# Fitting a nanobody to an acidic, partly greasy surface of YtxJ

This site on the bacillithiol system protein YtxJ from Robiginitalea mixes hydrophobic side chains with carboxylates and amides, spread over helices, strands and a loop. A binder has to cover the greasy parts while giving a partner to any polar group it takes out of water.

Target sequence: MKLGSLFKSGRGDKPVFPWKPLNQEEQLEQLLQDSADRPQVVFKHSTRCGISSMMLRRFENIWINEEGADFYYLDLISFRGLSAMIADKSGVRHESPQVLIFENGQVKAVASHSAIGELSL

Starting nanobody: QVQLVESGGGLVQPGRSLRLSCAASGYTSIFLIMAWYRQAPGKQRELVASIFLNGSTKYADSVKGRFTISRDNGKNTVYLQMNSLKPEDTAVYYCNVGGKRYWGQGTQVTVSS

The predicted pose of the binder on its target:
Amino acid sequence: MKLGSLFKSGRGDKPVFPWKPLNQEEQLEQLLQDSADRPQVVFKHSTRCGISSMMLRRFENIWINEEGADFYYLDLISFRGLSAMIADKSGVRHESPQVLIFENGQVKAVASHSAIGELSL
Amino acid sequence: QVQLVESGGGLVQPGRSLRLSCAASGYTSIFLIMAWYRQAPGKQRELVASIFLNGSTKYADSVKGRFTISRDNGKNTVYLQMNSLKPEDTAVYYCNVGGKRYWGQGTQVTVSS
């Protein structure tokens, strides 16, 4: 019994942004490994913050057609410990909302708050 | 033009120790994670240990308590202290930085009586 076709039919004309959930500590090491091949983009999002929600929608509109990177969504409310761990291990001070871009095992770019709208690969 | 040079491998008897080092050159900025992998003949390359910029570490279960990874961020150098060596530790050991991007040439560790 397969339900995959039902999910596709519910998605009409609007493309779904290809978020990967970031919810396990082991994923940070893996995405750093993958950053050798493709930029790894982490969006830290607070579901309780209107500014974070607005910047998430703006980010999605700007980046929907980017096929050369992997996009991770980190829910800051559900995964507070993971966000702190990323700040600690990357050396980048936590802010909300915030986007980090990793390449070749290094932090390539960081943008927080409204600066997220100016970010480019 | 990142280059990695491993050293410290060799032939030792079971129960002895070796210390591996890997010096990175040609880098322009610090790597967030540095790692040691190993590959025994006929097997896939496996993670032995990794260390983040902040000093946090991860170890394969088979080496926990015997191996210690450390790094010198000022020299962009990673070390592996291997104590209580067993024949099953025999492998080529590879230094890795930049995710999957940069690998050393490998150094042979052989543990045999």
């Amino acid at each position: 019994m397969k339900l995959g076709s039902l999910f596709k039919s519910g998605r009409g004309d609007k493309p779904v942004f290809p978020w990967k959930p970031l919810n396990q500590e082991e994923q940070l090491e893996q995405l750093l490994q993958d950053s050798a091949d493709r930029p790894q983009v982490v969006f830290k999002h607070s579901t309780r913050c209107g500014i974070s929600s607005m910047m998430l929608r703006r980010f999605e509109n700007i980046w929907i057609n980017e096929e050369g990177a992997d996009f991770y969504y980190l829910d800051l409310i559900s995964f507070r410990g993971l966000s702190a761990m990323i700040a600690d291990k990357s050396g980048v001070r936590h802010e909300s909302p915030q986007v980090l871009i990793f390449e070749n095992g290094q932090v390539k770019a960081v943008a927080s708050h409204s600066a997220i709208g100016e970010l480019s690969l | 033009q990142v280059q990695l040079v491993e050293s410290g491998g060799g032939l030792v008897q079971p129960g002895r120790s070796l210390r591996l080092s890997c010096a990175a050159s040609g880098y322009t900025s610090i790597f967030l994670i540095m790692a040691w992998y190993r590959q025994a003949p006929g097997k896939q390359r496996e993670l032995v240990a990794s260390i983040f910029l902040n000093g946090s570490t991860k170890y394969a279960d088979s080496v926990k308590g015997r191996f210690t990874i450390s790094r010198d961020n000022g020299k962009n150098t990673v070390y592996l202290q291997m104590n209580s060596l067993k024949p099953e530790d025999t492998a080529v050991y590879y230094c890795n930085v930049g995710g999957k991007r940069y690998w050393g040439q490998g150094t042979q560790v052989t543990v045999s009586s």

All structures and binding outcomes here are computed, and none has been measured. Numbering runs sequentially along each chain, with no antibody scheme. Each trial mutates the working design, meaning the best one so far.

## CDR3 beside the target's helix and loop

Trial 1 builds Gly98→His from the starting nanobody, and it is predicted to be a far weaker binder. The glycine only grazes target Ala36, Asn104 and Gly105, and with histidine the complex cannot be placed reliably. There may be little room for a side chain here.

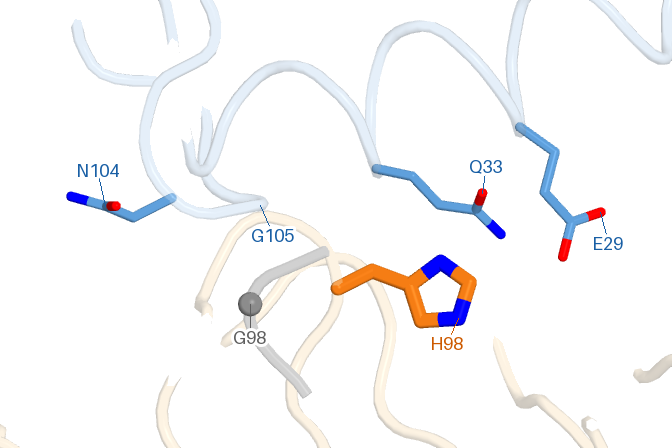
Gly98→His near target Glu29, Gln33, Asn104 and Gly105, with the old residue gray, the new one orange and the target's residues blue. These views use one predicted model apiece and draw its polar contacts as dashes; only those that persist from model to model count as bonds in the text.

Trial 2 combines Lys100→Tyr with Arg101→Lys and is expected to bind more strongly than the working design. Binder position 100 gives up a salt bridge to target Asp37 but adds a hydrogen bond to target Gln33, which it already touched. At binder position 101, lysine loses arginine's hydrogen bond to the target's Ala36 backbone, keeps the one to Asn104, and lies against both residues. A better fit to these amides may outweigh the losses, though neither mutation can be credited alone. Both carry forward.

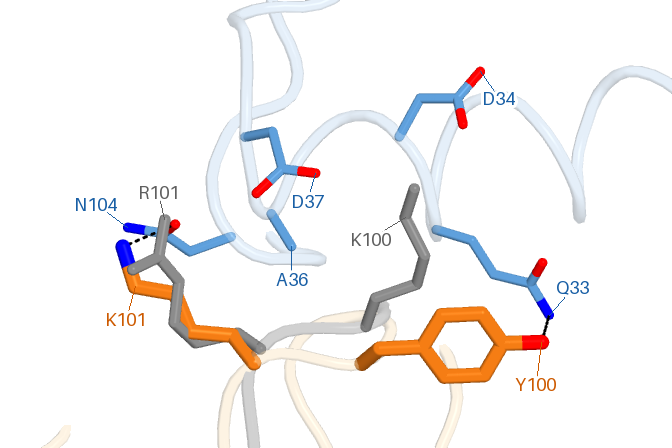
Lys100→Tyr and Arg101→Lys with target Gln33, Asp34, Ala36, Asp37 and Asn104.

## The hydrophobic patch and its charged border

Trial 3, Leu32→Tyr with Tyr100→Trp, registers a steep drop in predicted affinity. Binder Leu32 nestles among the target's Leu32, Ser90, Phe102 and Val107, and its backbone hydrogen-bonds to that of target Gly105. Tyrosine may be too long and polar for that spot, while tryptophan may forfeit the bond to target Gln33. The variant has no dependable structure, and the effects cannot be separated.

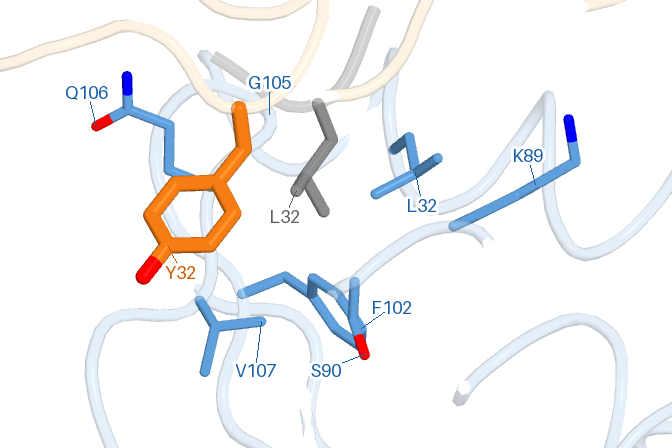
Binder Leu32→Tyr among target Leu32, Ser90, Phe102, Gly105 and Val107.

Trial 4 makes Lys58→Phe, giving a much weaker binder in the model. The lysine forms a salt bridge with target Glu29, which a neutral ring cannot do. That loss plausibly explains why no convincing complex emerges.

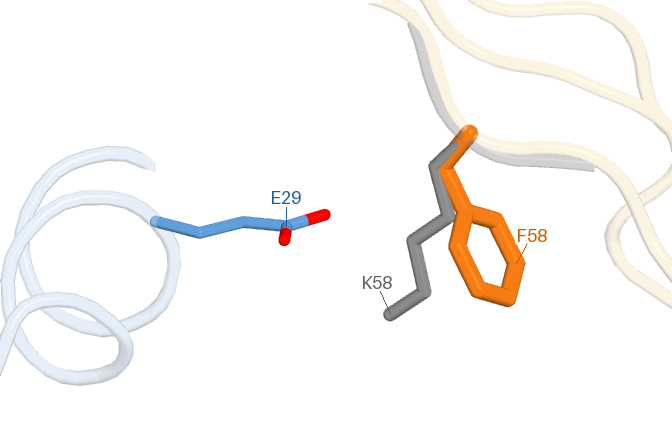
Lys58→Phe beside target Glu29, with the variant laid onto the earlier design's pose.

Trial 5 pairs Asn54→Trp with Gly98→Leu, and binding is expected to fall far below the working design's. Binder Asn54 hydrogen-bonds to target Asp88 and rests against it and Lys89. The variant's placement is uncertain. Losing the small amide, crowding binder position 98, or both could be responsible.

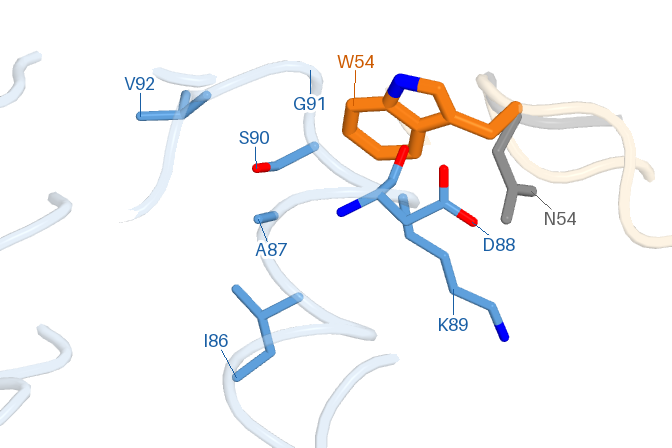
Asn54→Trp near target Asp88, Lys89 and Ser90, with the variant laid onto the earlier design's pose.

For trial 6, Ile33→His, computed affinity is sharply down. The isoleucine lies against target Glu29 and Leu32, whereas the histidine variant yields no trustworthy arrangement. A flat, polar ring is probably a poorer neighbour for that leucine than a branched hydrocarbon.

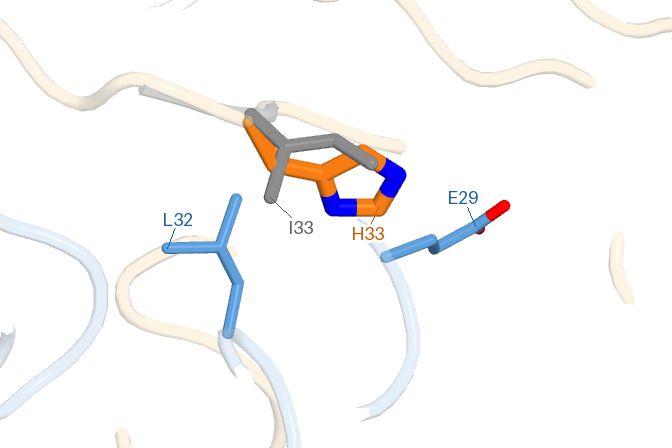
Ile33→His beside target Glu29 and Leu32, with the variant laid onto the earlier design's pose.

Trial 7 puts Asn54→Lys into the working design, and the result is modelled as a far weaker binder. Lysine might seem a natural partner for target Asp88, but the asparagine it replaces also touches target Lys89. Charge repulsion or excess length could spoil the fit, although there are no reliable new contacts to check.

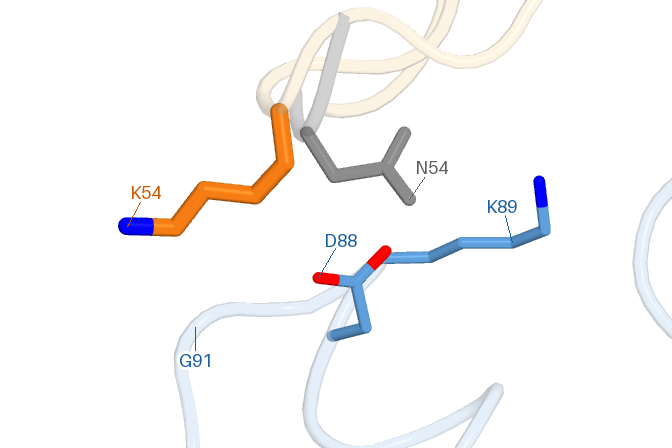
Asn54→Lys with target Asp88, Lys89 and Gly91.

## CDR1 along target Gln106

Trial 8, Phe31→Trp, is predicted to bind much more weakly. The phenylalanine leans on target Gln106, and with the larger indole the model cannot settle on a complex. Being aromatic is apparently not enough.

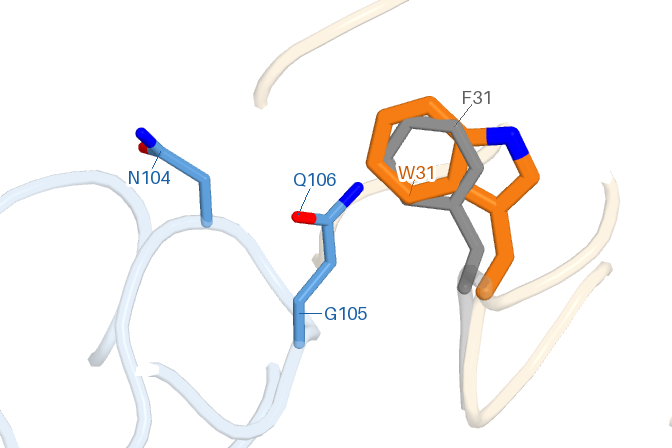
Phe31→Trp beside target Asn104, Gly105 and Gln106.

Trial 9, Phe31→Thr, shows a large fall in computed affinity. Again no credible complex results, and threonine is probably too short to cover target Gln106. With both a larger and a smaller residue faring badly, the phenyl ring's size and shape seem to matter.

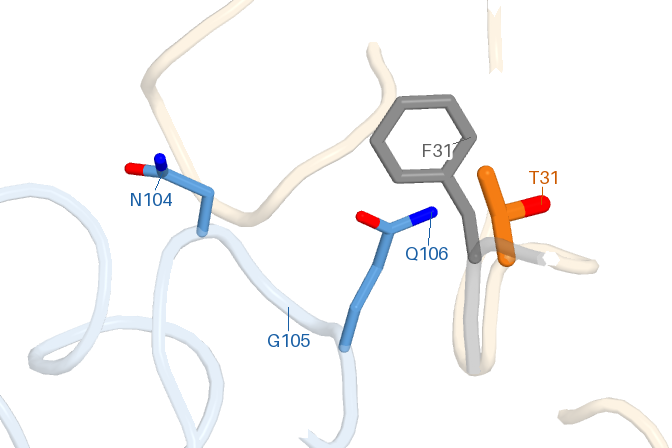
Phe31→Thr beside target Asn104, Gly105 and Gln106.

Trial 10 builds Ile30→Pro from the working design, and the variant is predicted to be the stronger binder. Both residues merely brush target Gly105 and Gln106, so contacts do not explain the gain. Proline restricts the backbone and may hold CDR1 in a shape that suits its neighbours. The mutation is kept.

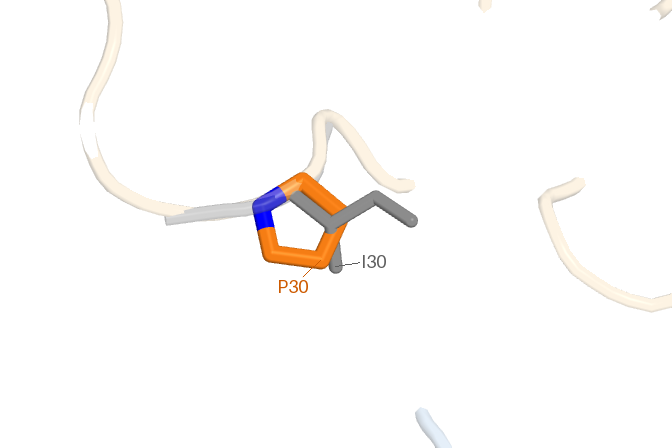
Ile30→Pro, with no target residue close enough to be drawn.

## CDR3 and the acidic helix

Trial 11, Gly98→Glu, is expected to bind far more weakly than the working design. Glycine's light contact with target Ala36, Asn104 and Gly105 gives way to an unresolved binding mode. Nearby acids could repel glutamate, but crowding or a need for glycine's backbone freedom would also account for the histidine and leucine variants.

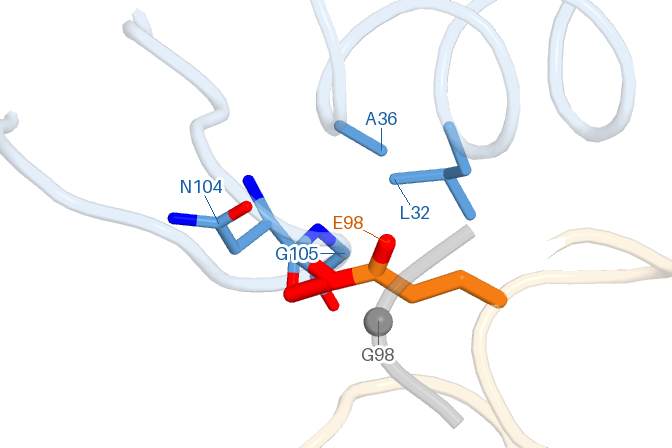
Gly98→Glu near target Leu32, Ala36, Asn104 and Gly105.

In trial 12, Tyr100→Arg, predicted affinity goes up. The tyrosine touches and hydrogen-bonds to target Gln33. Arginine stays against that residue, makes hydrogen bonds with it involving the backbone on each side, and adds salt bridges to target Asp34 and Asp37. Its long chain and broad guanidinium group seem to combine what lysine and tyrosine offered separately. Arg100 joins the working design.

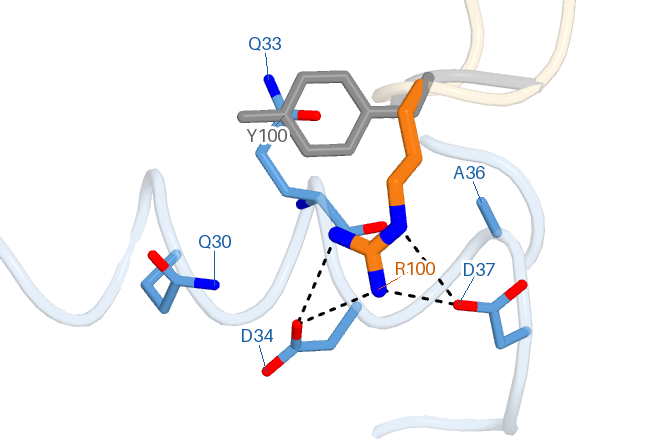
Tyr100→Arg with target Gln30, Gln33, Asp34, Ala36 and Asp37.

## CDR2 near target Lys89, and the neighbouring loops

Trial 13 introduces Pro30→Tyr and Leu53→Ile, producing a weaker binder in the model. Binder position 30 still only skims target Gly105 and Gln106. Binder position 53 keeps a faint contact with target Lys89 but loses that with Ser90, and binder Ser29 no longer rests against target Gln106. This would fit CDR1 shifting without its proline, but the isoleucine may contribute too.

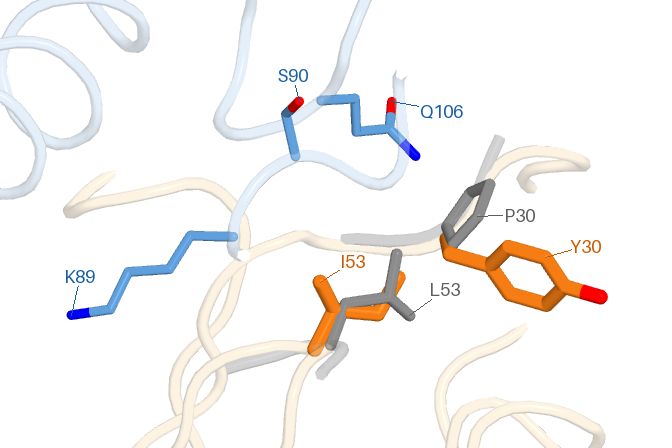
Pro30→Tyr and Leu53→Ile with target Lys89, Ser90 and Gln106.

Trial 14, Phe52→Leu, is expected to weaken binding greatly. The ring spans target Leu28, Glu29, Leu32 and Lys89, while leucine retains only Lys89. Binder Lys101 also loses its hydrogen bond to target Asn104. New contacts from binder Leu32 to target Gly105 and from binder Lys58 to target Glu29 do not compensate. Leucine is hydrophobic but apparently too small to bridge the helices.

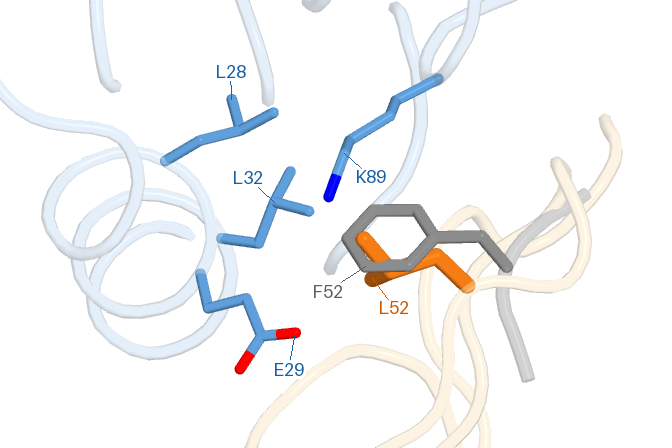
Phe52→Leu with target Leu28, Glu29, Leu32 and Lys89.

For trial 15, Phe52→Leu with Lys101→Ser, modelled affinity is far lower. Binder Leu52 now only just reaches target Leu32. The serine still touches and hydrogen-bonds to target Asn104 but loses Ala36, while binder Leu32 gains contact with target Gly105. Preserving the Asn104 bond does not appear to make up for the missing ring.

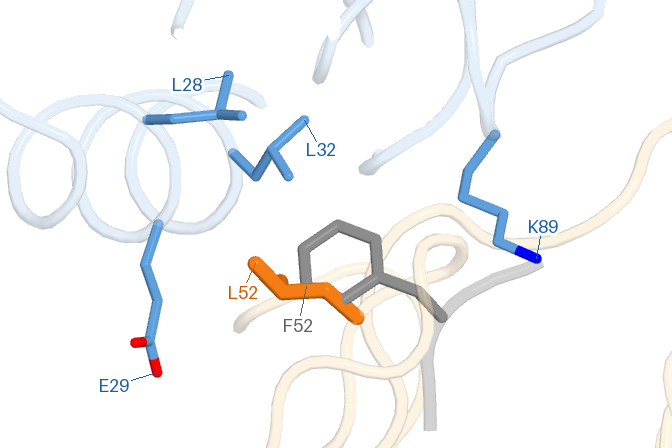
Phe52→Leu in trial 15, with target Leu28, Glu29, Leu32 and Lys89.

Trial 16 builds Ser29→Gly and Phe52→Leu from the working design, and it is predicted to be much the weaker binder. Glycine keeps the backbone hydrogen bond to target Gln106 but loses serine's snug contact there, and leucine holds only target Lys89. Binder Asn54 stops pressing against target Asp88, and binder Lys101 loses its bond to target Asn104. Since Phe52→Leu is costly alone, glycine's share is unclear.

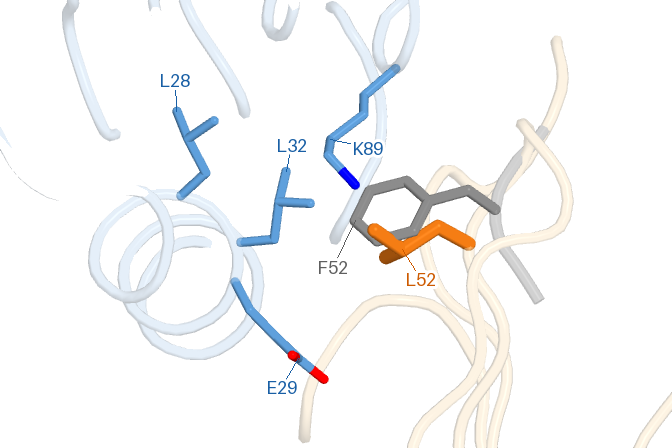
Phe52→Leu in trial 16, with target Leu28, Glu29, Leu32 and Lys89.

## The whole interface

The best design is the one from trial 12, carrying Ile30→Pro, Lys100→Arg and Arg101→Lys relative to the start. It is predicted to bind far better than the starting nanobody, with a confidently modelled interface.

Final sequence: QVQLVESGGGLVQPGRSLRLSCAASGYTSPFLIMAWYRQAPGKQRELVASIFLNGSTKYADSVKGRFTISRDNGKNTVYLQMNSLKPEDTAVYYCNVGGRKYWGQGTQVTVSS

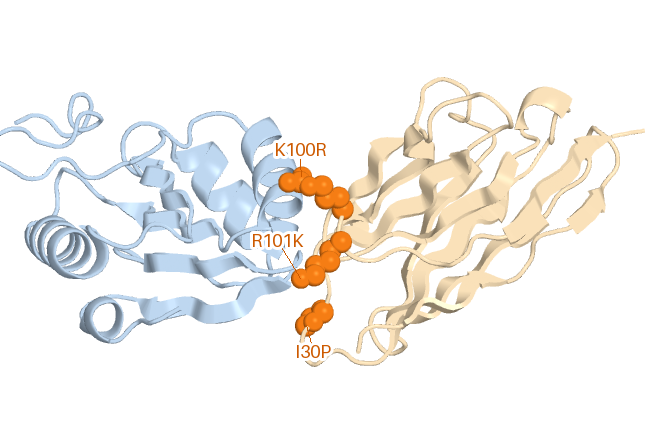
The final complex, with the target pale blue, the binder pale orange and the side chains that differ from the start as orange spheres.

The predictions favor a hydrophobic centre built from binder Leu32, Ile33 and Phe52, with aliphatic side chains at the first two and a ring at the third to span the target's helices. In CDR1, they favor Ser29 and Phe31 against target Gln106, with a proline between them that may steady the loop.

Around that centre, they favor matched polar partners: binder Asn54 for target Asp88, binder Lys58 for target Glu29, and binder Arg100 for target Gln33, Asp34 and Asp37. Binder Lys101 suits target Asn104, though its benefit is never isolated.

They argue against bulk at binder position 98, a polar ring at 33, a long side chain at 54, losing the charge at 58, resizing Phe31 or shrinking Phe52. Enlarging binder Leu32 also looks risky, although that evidence comes only from a paired mutation.